The target is a TonB C-terminal domain-containing protein from Pseudomonadota.

Target sequence: MNNPAPDYPRLSKRLREEGVVVLELVVHKDGSVSQVEVQRSSGYPRLDKAALAAVRNWRYVPATRNGEAIDYRYRQPIEFSLTRAQQ

Starting nanobody, numbered sequentially along the chain: QVQLVESGGGLVQTGGSLRLSCAASGRTFRLRAMGWFRQAPGKEREFVSSIIALADYPFYANSVKGRFTISRDNAKNTVYLQMNSLKAEDTAVYYCAANSRKYYTESIEGDYDYWGQGTQVTVSS

A model of the two together, with the target as the first chain:
Amino acid sequence: MNNPAPDYPRLSKRLREEGVVVLELVVHKDGSVSQVEVQRSSGYPRLDKAALAAVRNWRYVPATRNGEAIDYRYRQPIEFSLTRAQQ
Amino acid sequence: QVQLVESGGGLVQTGGSLRLSCAASGRTFRLRAMGWFRQAPGKEREFVSSIIALADYPFYANSVKGRFTISRDNAKNTVYLQMNSLKAEDTAVYYCAANSRKYYTESIEGDYDYWGQGTQVTVSS
């Protein structure tokens, strides 16, 4: 399963904006998502918008209950970091 | 190559409190979240609480919200679970868990890559 990373906005890189967006979303029985909303802002609207744009098209393995796929609500953190790869 | 060591489990009466600790060691710079799952006898392991390393942001299962508080020591890769108003149904083995995946959900067991051996919490009437 290939869920493309959010594009790190070019202006955000120039301004060295970093943070974690926490999204809330519903994963459906078919693995698609809906109701993708920001639960916790990164502190930067540009980063929040990038996270929303990417995650709307993501696919997940559905939750199951007693072996049957169900709709389920999850939280999805999205990290924007300029220094994480250096650690 | 991350090791997780839980401590703080034990026997406590209903209504009492207990504080669990989980210390991470090894390649801890890769960790993105740490948290707790629990398993009662005869039940599936279930999510309890987690915290995002960078954002210091907590998540809680509905069954523990308002009674349990997760926190993180900023100087260490150690998380704490303060458990108050304990009930018999909180009796379980509590497992510390951590992940280093770039993308993970807060409560999916399969998204957590590292696990401790567990610590027993027993709540008696």

All structures and binding changes here are computed, not measured, and reflect how a structure prediction model rates each variant's interface.

The first candidate makes two substitutions in the binder's CDR3, p.Tyr103Leu and p.Thr105Met. Tyr103 rests against target Ala5, Pro6, Trp58 and Ile78, and Thr105 against target Tyr60 and Tyr74. Predicted affinity falls sharply. The pose shifts, and although Met105 adds target Gln76, Leu103 holds only Trp58. Leucine probably cannot span the surface that the aromatic ring covers.

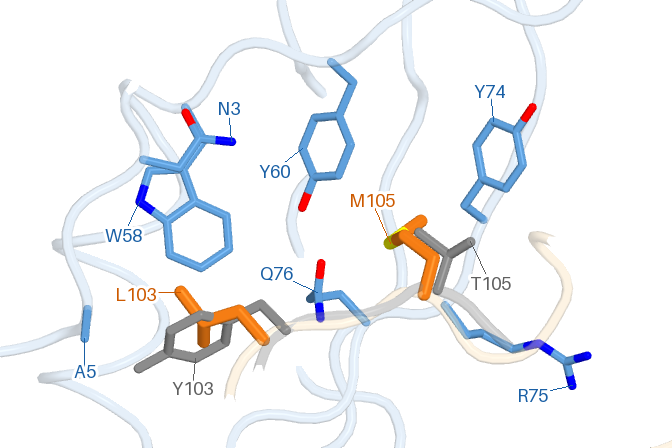
Close-up of p.Tyr103Leu and p.Thr105Met near target Trp58, Tyr60 and Tyr74, with old side chains gray, new ones orange and target residues blue. The close-ups each come from a single predicted structure, whose polar contacts are dashed; only those that persist from model to model count as bonds in the text.

The starting design, still the current lead, next receives p.Tyr104His and p.Ile108Leu. In CDR3, Tyr104 makes a backbone hydrogen bond with target Gln76 and lies against Pro77, while Ile108 contacts target Tyr74. The pair is predicted to be harmful. Both new residues keep those partners, so the contacts do not explain the loss.

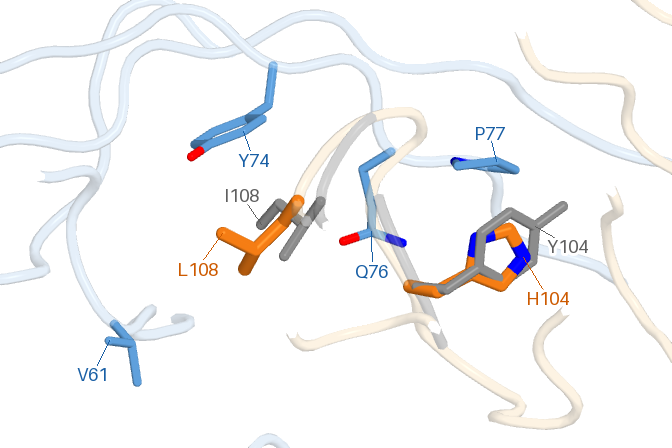
Close-up of p.Tyr104His and p.Ile108Leu with target Val61, Tyr74, Gln76 and Pro77.

Another candidate combines p.Leu54His and p.Tyr104Leu. Leu54, in CDR2, sits against target Val20 and Glu79, and Tyr104 meets target Gln76 and Pro77. This is computed to be highly unfavorable, and the model cannot settle on a binding position. A polar histidine may suit the valine poorly, or leucine may lack the flat face that fits against proline.

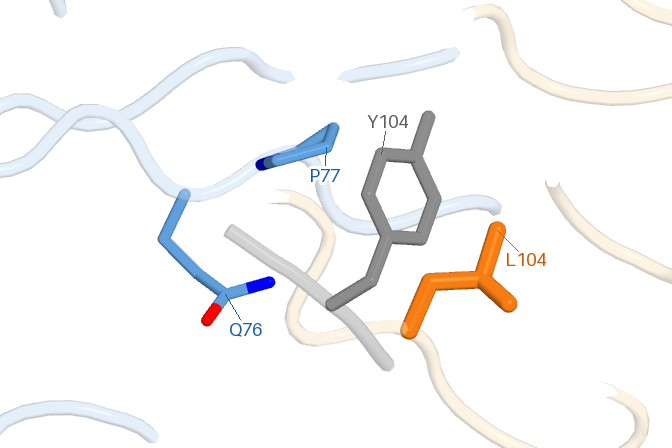
Close-up of p.Tyr104Leu with target Gln76 and Pro77.

Next, p.Tyr103Leu returns alongside p.Phe29Leu. Phe29, in CDR1, only grazes target Arg84, whereas Tyr103 covers the target patch around Trp58. Again there is a large fall in predicted affinity. Leu29 still grazes Arg84, but Leu103 keeps only Trp58 and the pose moves. The repeated pattern points toward the missing tyrosine, though that substitution is never tested alone.

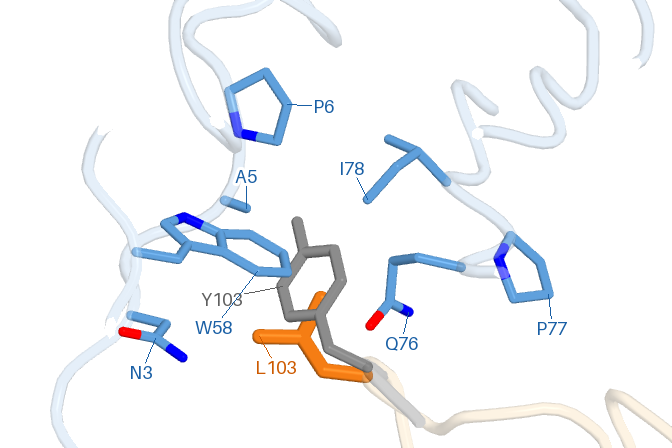
Close-up of p.Tyr103Leu with target Ala5, Pro6, Trp58 and Ile78.

The following candidate carries p.Thr105Met and p.Glu106Arg. Thr105 touches target Tyr60 and Tyr74. Glu106, also in CDR3, grips target Arg75 through a salt bridge, packing and hydrogen bonds to its backbone. The combination is predicted to be very harmful, and no reliable complex emerges. Reversing the charge would put one arginine against another, a plausible cause.

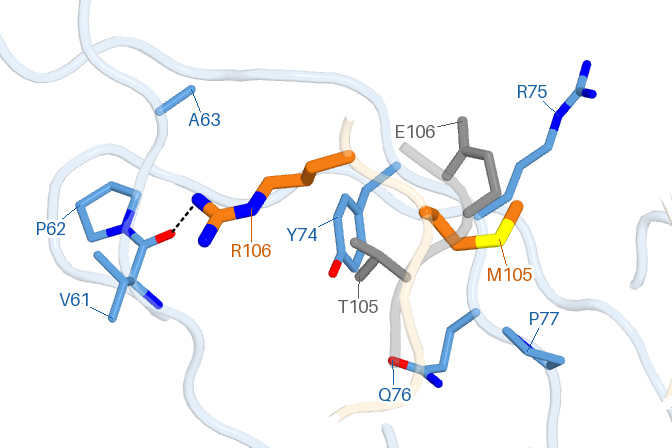
Close-up of p.Thr105Met and p.Glu106Arg with target Tyr74, Arg75 and Gln76.

With p.Ala55Gly and p.Glu106Thr, the residues replaced are a CDR2 alanine touching target Val20 and the glutamate paired with target Arg75. Predicted affinity drops steeply, leaving the binder's placement uncertain. Short, neutral threonine cannot form the salt bridge, so the problem may be losing the acid, even without repulsion. Glycine could also loosen CDR2.

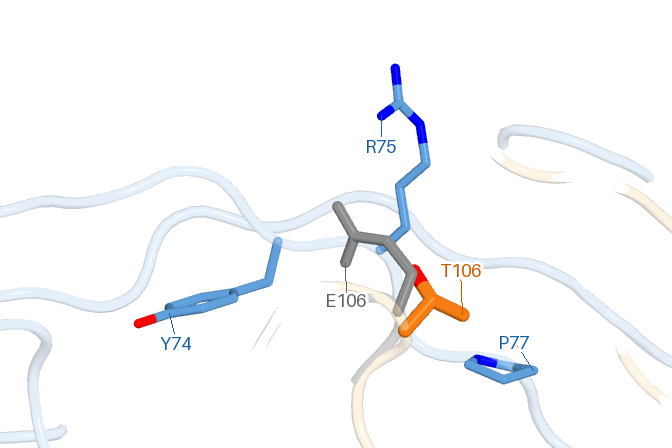
Close-up of p.Glu106Thr with target Tyr74, Arg75 and Pro77.

Then come p.Arg32Lys and p.Lys102Tyr. Arg32, in CDR1, forms a salt bridge with target Glu79 and leans on Arg84 despite their like charges. Lys102, in CDR3, has no stable partner. The model computes this to be strongly unfavorable and finds no dependable pose. Lysine keeps the charge but may not reproduce arginine's hydrogen-bonding geometry, or the new tyrosine may disturb CDR3.

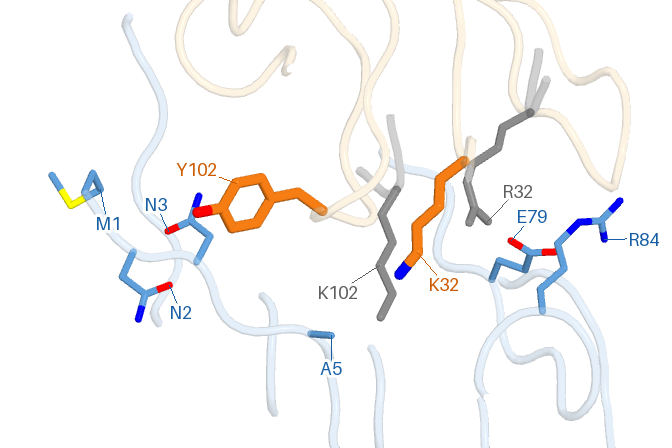
Close-up of p.Arg32Lys and p.Lys102Tyr with target Asn3, Glu79 and Arg84.

The next pair is p.Ala55Asp and p.Thr105Leu, replacing the alanine against target Val20 and the threonine against target Tyr60 and Tyr74. Predicted affinity rises, and this candidate becomes the current lead. Asp55 forms a salt bridge with target Arg40, and Leu105 keeps both tyrosines while reaching Gln76. Binder Arg32 stops leaning on target Arg84. The new charge pair and fuller hydrophobic packing could each contribute.

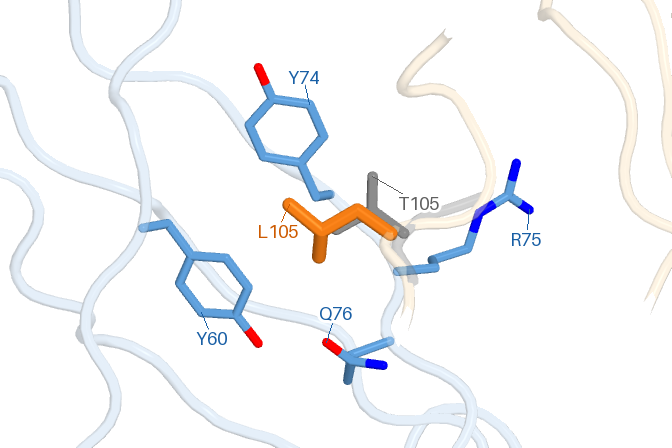
Close-up of p.Thr105Leu with target Tyr60, Tyr74, Arg75 and Gln76.

On that background, p.Arg32Ile and p.Ile108Tyr replace the arginine paired with target Glu79 and the isoleucine on target Tyr74. Together they are predicted to be severely harmful. Ile32 merely brushes Glu79 and Arg84, and Tyr108 hardly reaches target Val61 and Tyr74. Binder Phe29 also loses a backbone hydrogen bond with target Arg84, and binder Tyr57 leaves target Val22. The missing salt bridge and a poorly fitting ring are both plausible causes.

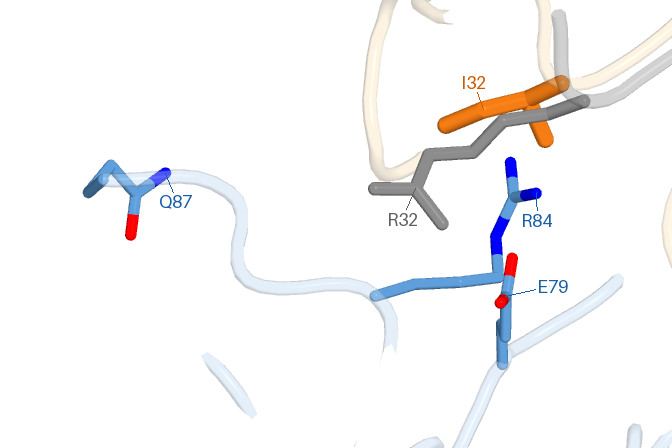
Close-up of p.Arg32Ile with target Glu79, Arg84 and Gln87.

Another candidate brings together p.Phe59Ala and p.Leu105Ile. Phe59, in CDR2, spans target Val22, Arg75 and Pro77, and Leu105 meets target Tyr60, Tyr74 and Gln76. The result is computed to be unfavorable. Ile105 keeps its partners, but Ala59 retains only Arg75. Binder Tyr57 and Pro58 pick up contacts with that arginine, while binder Glu106 gains target Pro77 and loses its packing and backbone hydrogen bonds with Arg75. Removing the ring probably leaves a gap that its neighbors fill imperfectly.

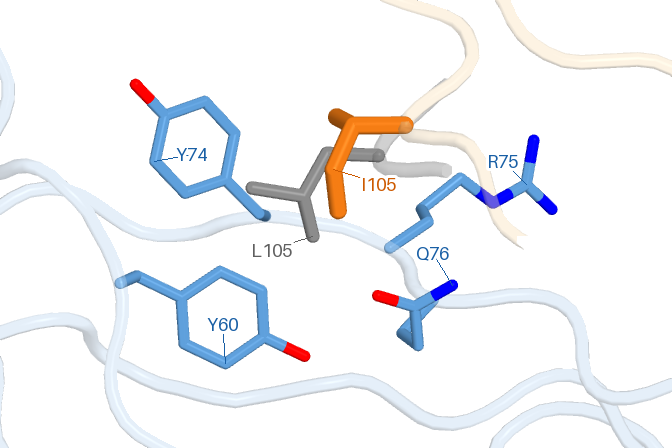
Close-up of p.Leu105Ile with target Tyr60, Tyr74, Arg75 and Gln76.

Next are p.Arg30Gly and p.Asp111Asn. Arg30, in CDR1, skims target Arg84 and Gln87, and Asp111, in CDR3, has no lasting target contact. This pair is predicted to be helpful, and both substitutions join the current lead. Gly30 still skims Arg84 and Asn111 remains unengaged, so no new contact accounts for the gain. Removing a positive charge near Arg84 might ease repulsion.

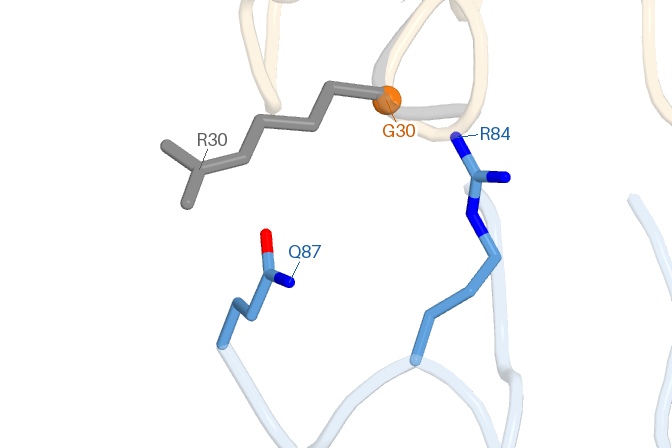
Close-up of p.Arg30Gly with target Arg84 and Gln87.

The following candidate introduces p.Asp56Gly and p.Ile108Asn. Asp56, in CDR2, makes no consistent target contact, while Ile108 rests on target Tyr74. The change is computed to be favorable and is carried forward in the current lead. Gly56 has no steady partner either, Asn108 stays on Tyr74, and binder Ile52 loses a contact with target Val20. The contacts offer no clear explanation, though glycine may let CDR2 turn more comfortably.

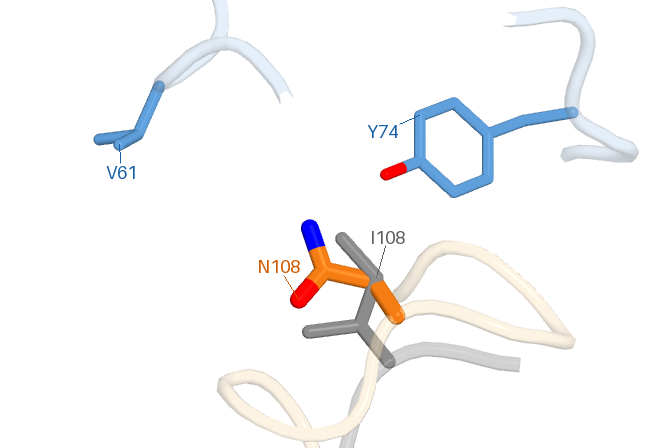
Close-up of p.Ile108Asn with target Val61 and Tyr74.

With p.Leu31Asp and p.Leu105Tyr, two leucines are replaced. Leu31, in CDR1, makes a backbone hydrogen bond with target Arg84, and Leu105 fits against target Tyr60, Tyr74 and Gln76. Predicted affinity plunges, and the model gives no trustworthy placement. Tyrosine may be too bulky between the target's rings, or aspartate may unsettle CDR1.

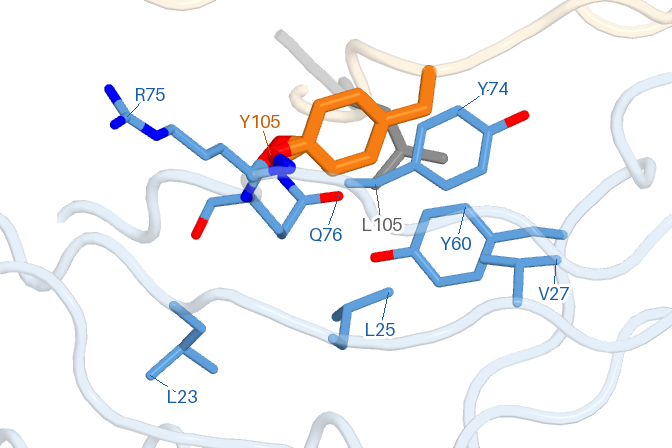
Close-up of p.Leu105Tyr with target Tyr60, Tyr74 and Gln76.

Then p.Lys102Gln is paired with p.Tyr104Ile. In the current lead, Lys102 lightly touches target Ala85 and Gln86, while Tyr104 engages target Gln76 and Pro77. The model predicts this to be very harmful. Gln102 only brushes target Glu79 and Gln87, and Ile104 keeps the backbone hydrogen bond but loses Pro77. Binder Phe59 also leaves Pro77 and binder Glu106 leaves target Tyr74, despite new contacts from binder Arg32 to target Ala85 and binder Ile52 to target Val20. Tyrosine's particular shape may organize the packing around the proline, which would fit the histidine and leucine results too.

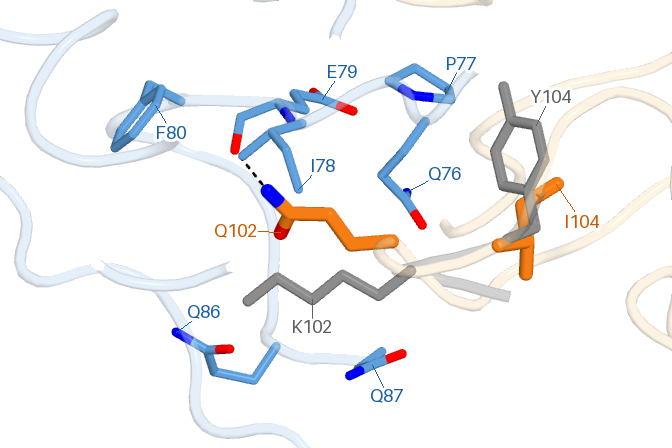
Close-up of p.Lys102Gln and p.Tyr104Ile with target Gln76, Pro77, Glu79 and Gln87.

Another candidate changes adjacent CDR3 residues with p.Ser107Phe and p.Asn108Trp. Ser107 grazes target Tyr72 and Tyr74, and Asn108 lies against Tyr74. These substitutions are computed to be strongly unfavorable. Phe107 takes up contact with Tyr74, while Trp108 just brushes target Val61. Binder Glu106 loses Tyr74 and a hydrogen bond to the backbone of target Arg75, suggesting that the extra bulk distorts the loop.

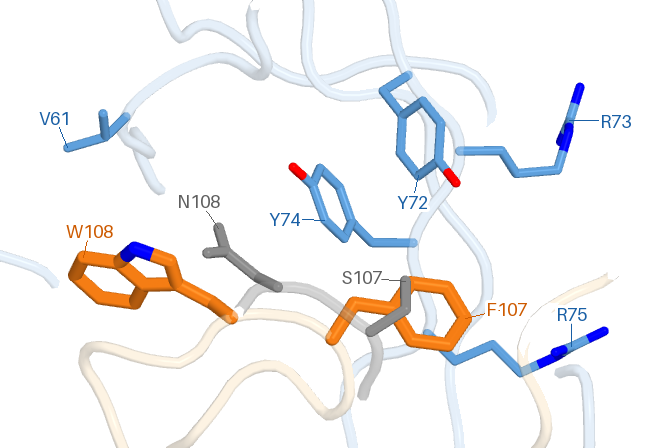
Close-up of p.Ser107Phe and p.Asn108Trp with target Val61, Tyr72, Tyr74 and Arg75.

The substitutions p.Tyr57Trp and p.Leu105Val replace a CDR2 tyrosine against target Val22 and Arg40, and the leucine against target Tyr60, Tyr74 and Gln76. Predicted affinity falls. Trp57 keeps Arg40 but loses Val22, Val105 keeps its partners, and binder Ile52 regains target Val20. The larger ring may sit awkwardly, or valine may fill its space less fully than leucine.

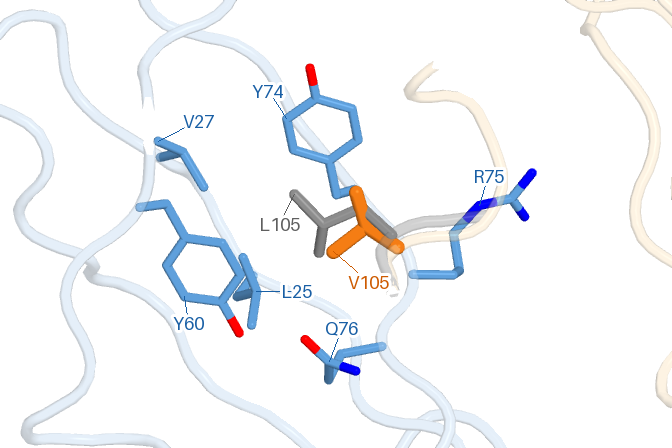
Close-up of p.Leu105Val with target Tyr60, Tyr74, Arg75 and Gln76.

The best design overall carries p.Arg30Gly, p.Ala55Asp, p.Asp56Gly, p.Thr105Leu, p.Ile108Asn and p.Asp111Asn. Its predicted affinity is far above the starting design's, and its interface is modelled with confidence.

Final sequence: QVQLVESGGGLVQTGGSLRLSCAASGRTFGLRAMGWFRQAPGKEREFVSSIIALDGYPFYANSVKGRFTISRDNAKNTVYLQMNSLKAEDTAVYYCAANSRKYYLESNEGNYDYWGQGTQVTVSS

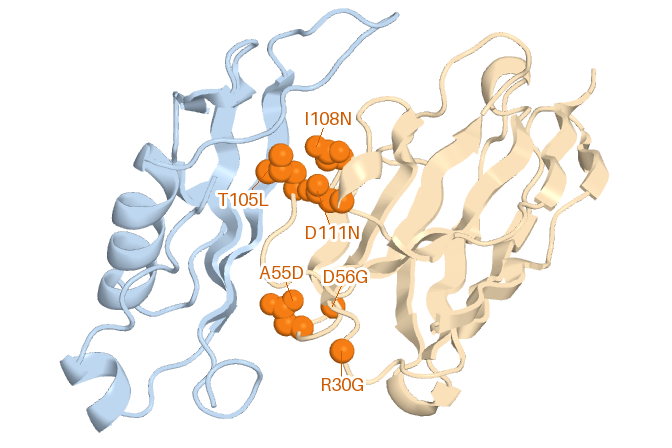
The whole final complex, with the target pale blue, the binder pale orange and side chains that differ from the start as orange spheres.

Because every candidate changes two positions, individual preferences remain inferences. The predictions favor a binder whose CDR3 follows the target strand from Tyr74 to Ile78. That means tyrosine at binder position 103 for target Pro6, Trp58 and Ile78, tyrosine at 104 for target Pro77, and leucine at 105 for target Tyr60, Tyr74 and Gln76. In CDR2, the favored Tyr57 and Phe59 cover target Val22, with Phe59 also reaching Arg75 and Pro77.

Around this packing, the predictions favor complementary charges: binder Glu106 with target Arg75, binder Asp55 with target Arg40, and binder Arg32 with target Glu79. The final model also has a backbone hydrogen bond between binder Leu31 and target Arg84, and a hydrogen bond from framework Glu44 to the backbone of target Asn66. Glycine at binder positions 30 and 56 and asparagine at 108 and 111 suit the margins. The predictions argue against shrinking the binder's contacting aromatics, replacing Arg32 or Glu106, and putting large rings at 105, 107 or 108.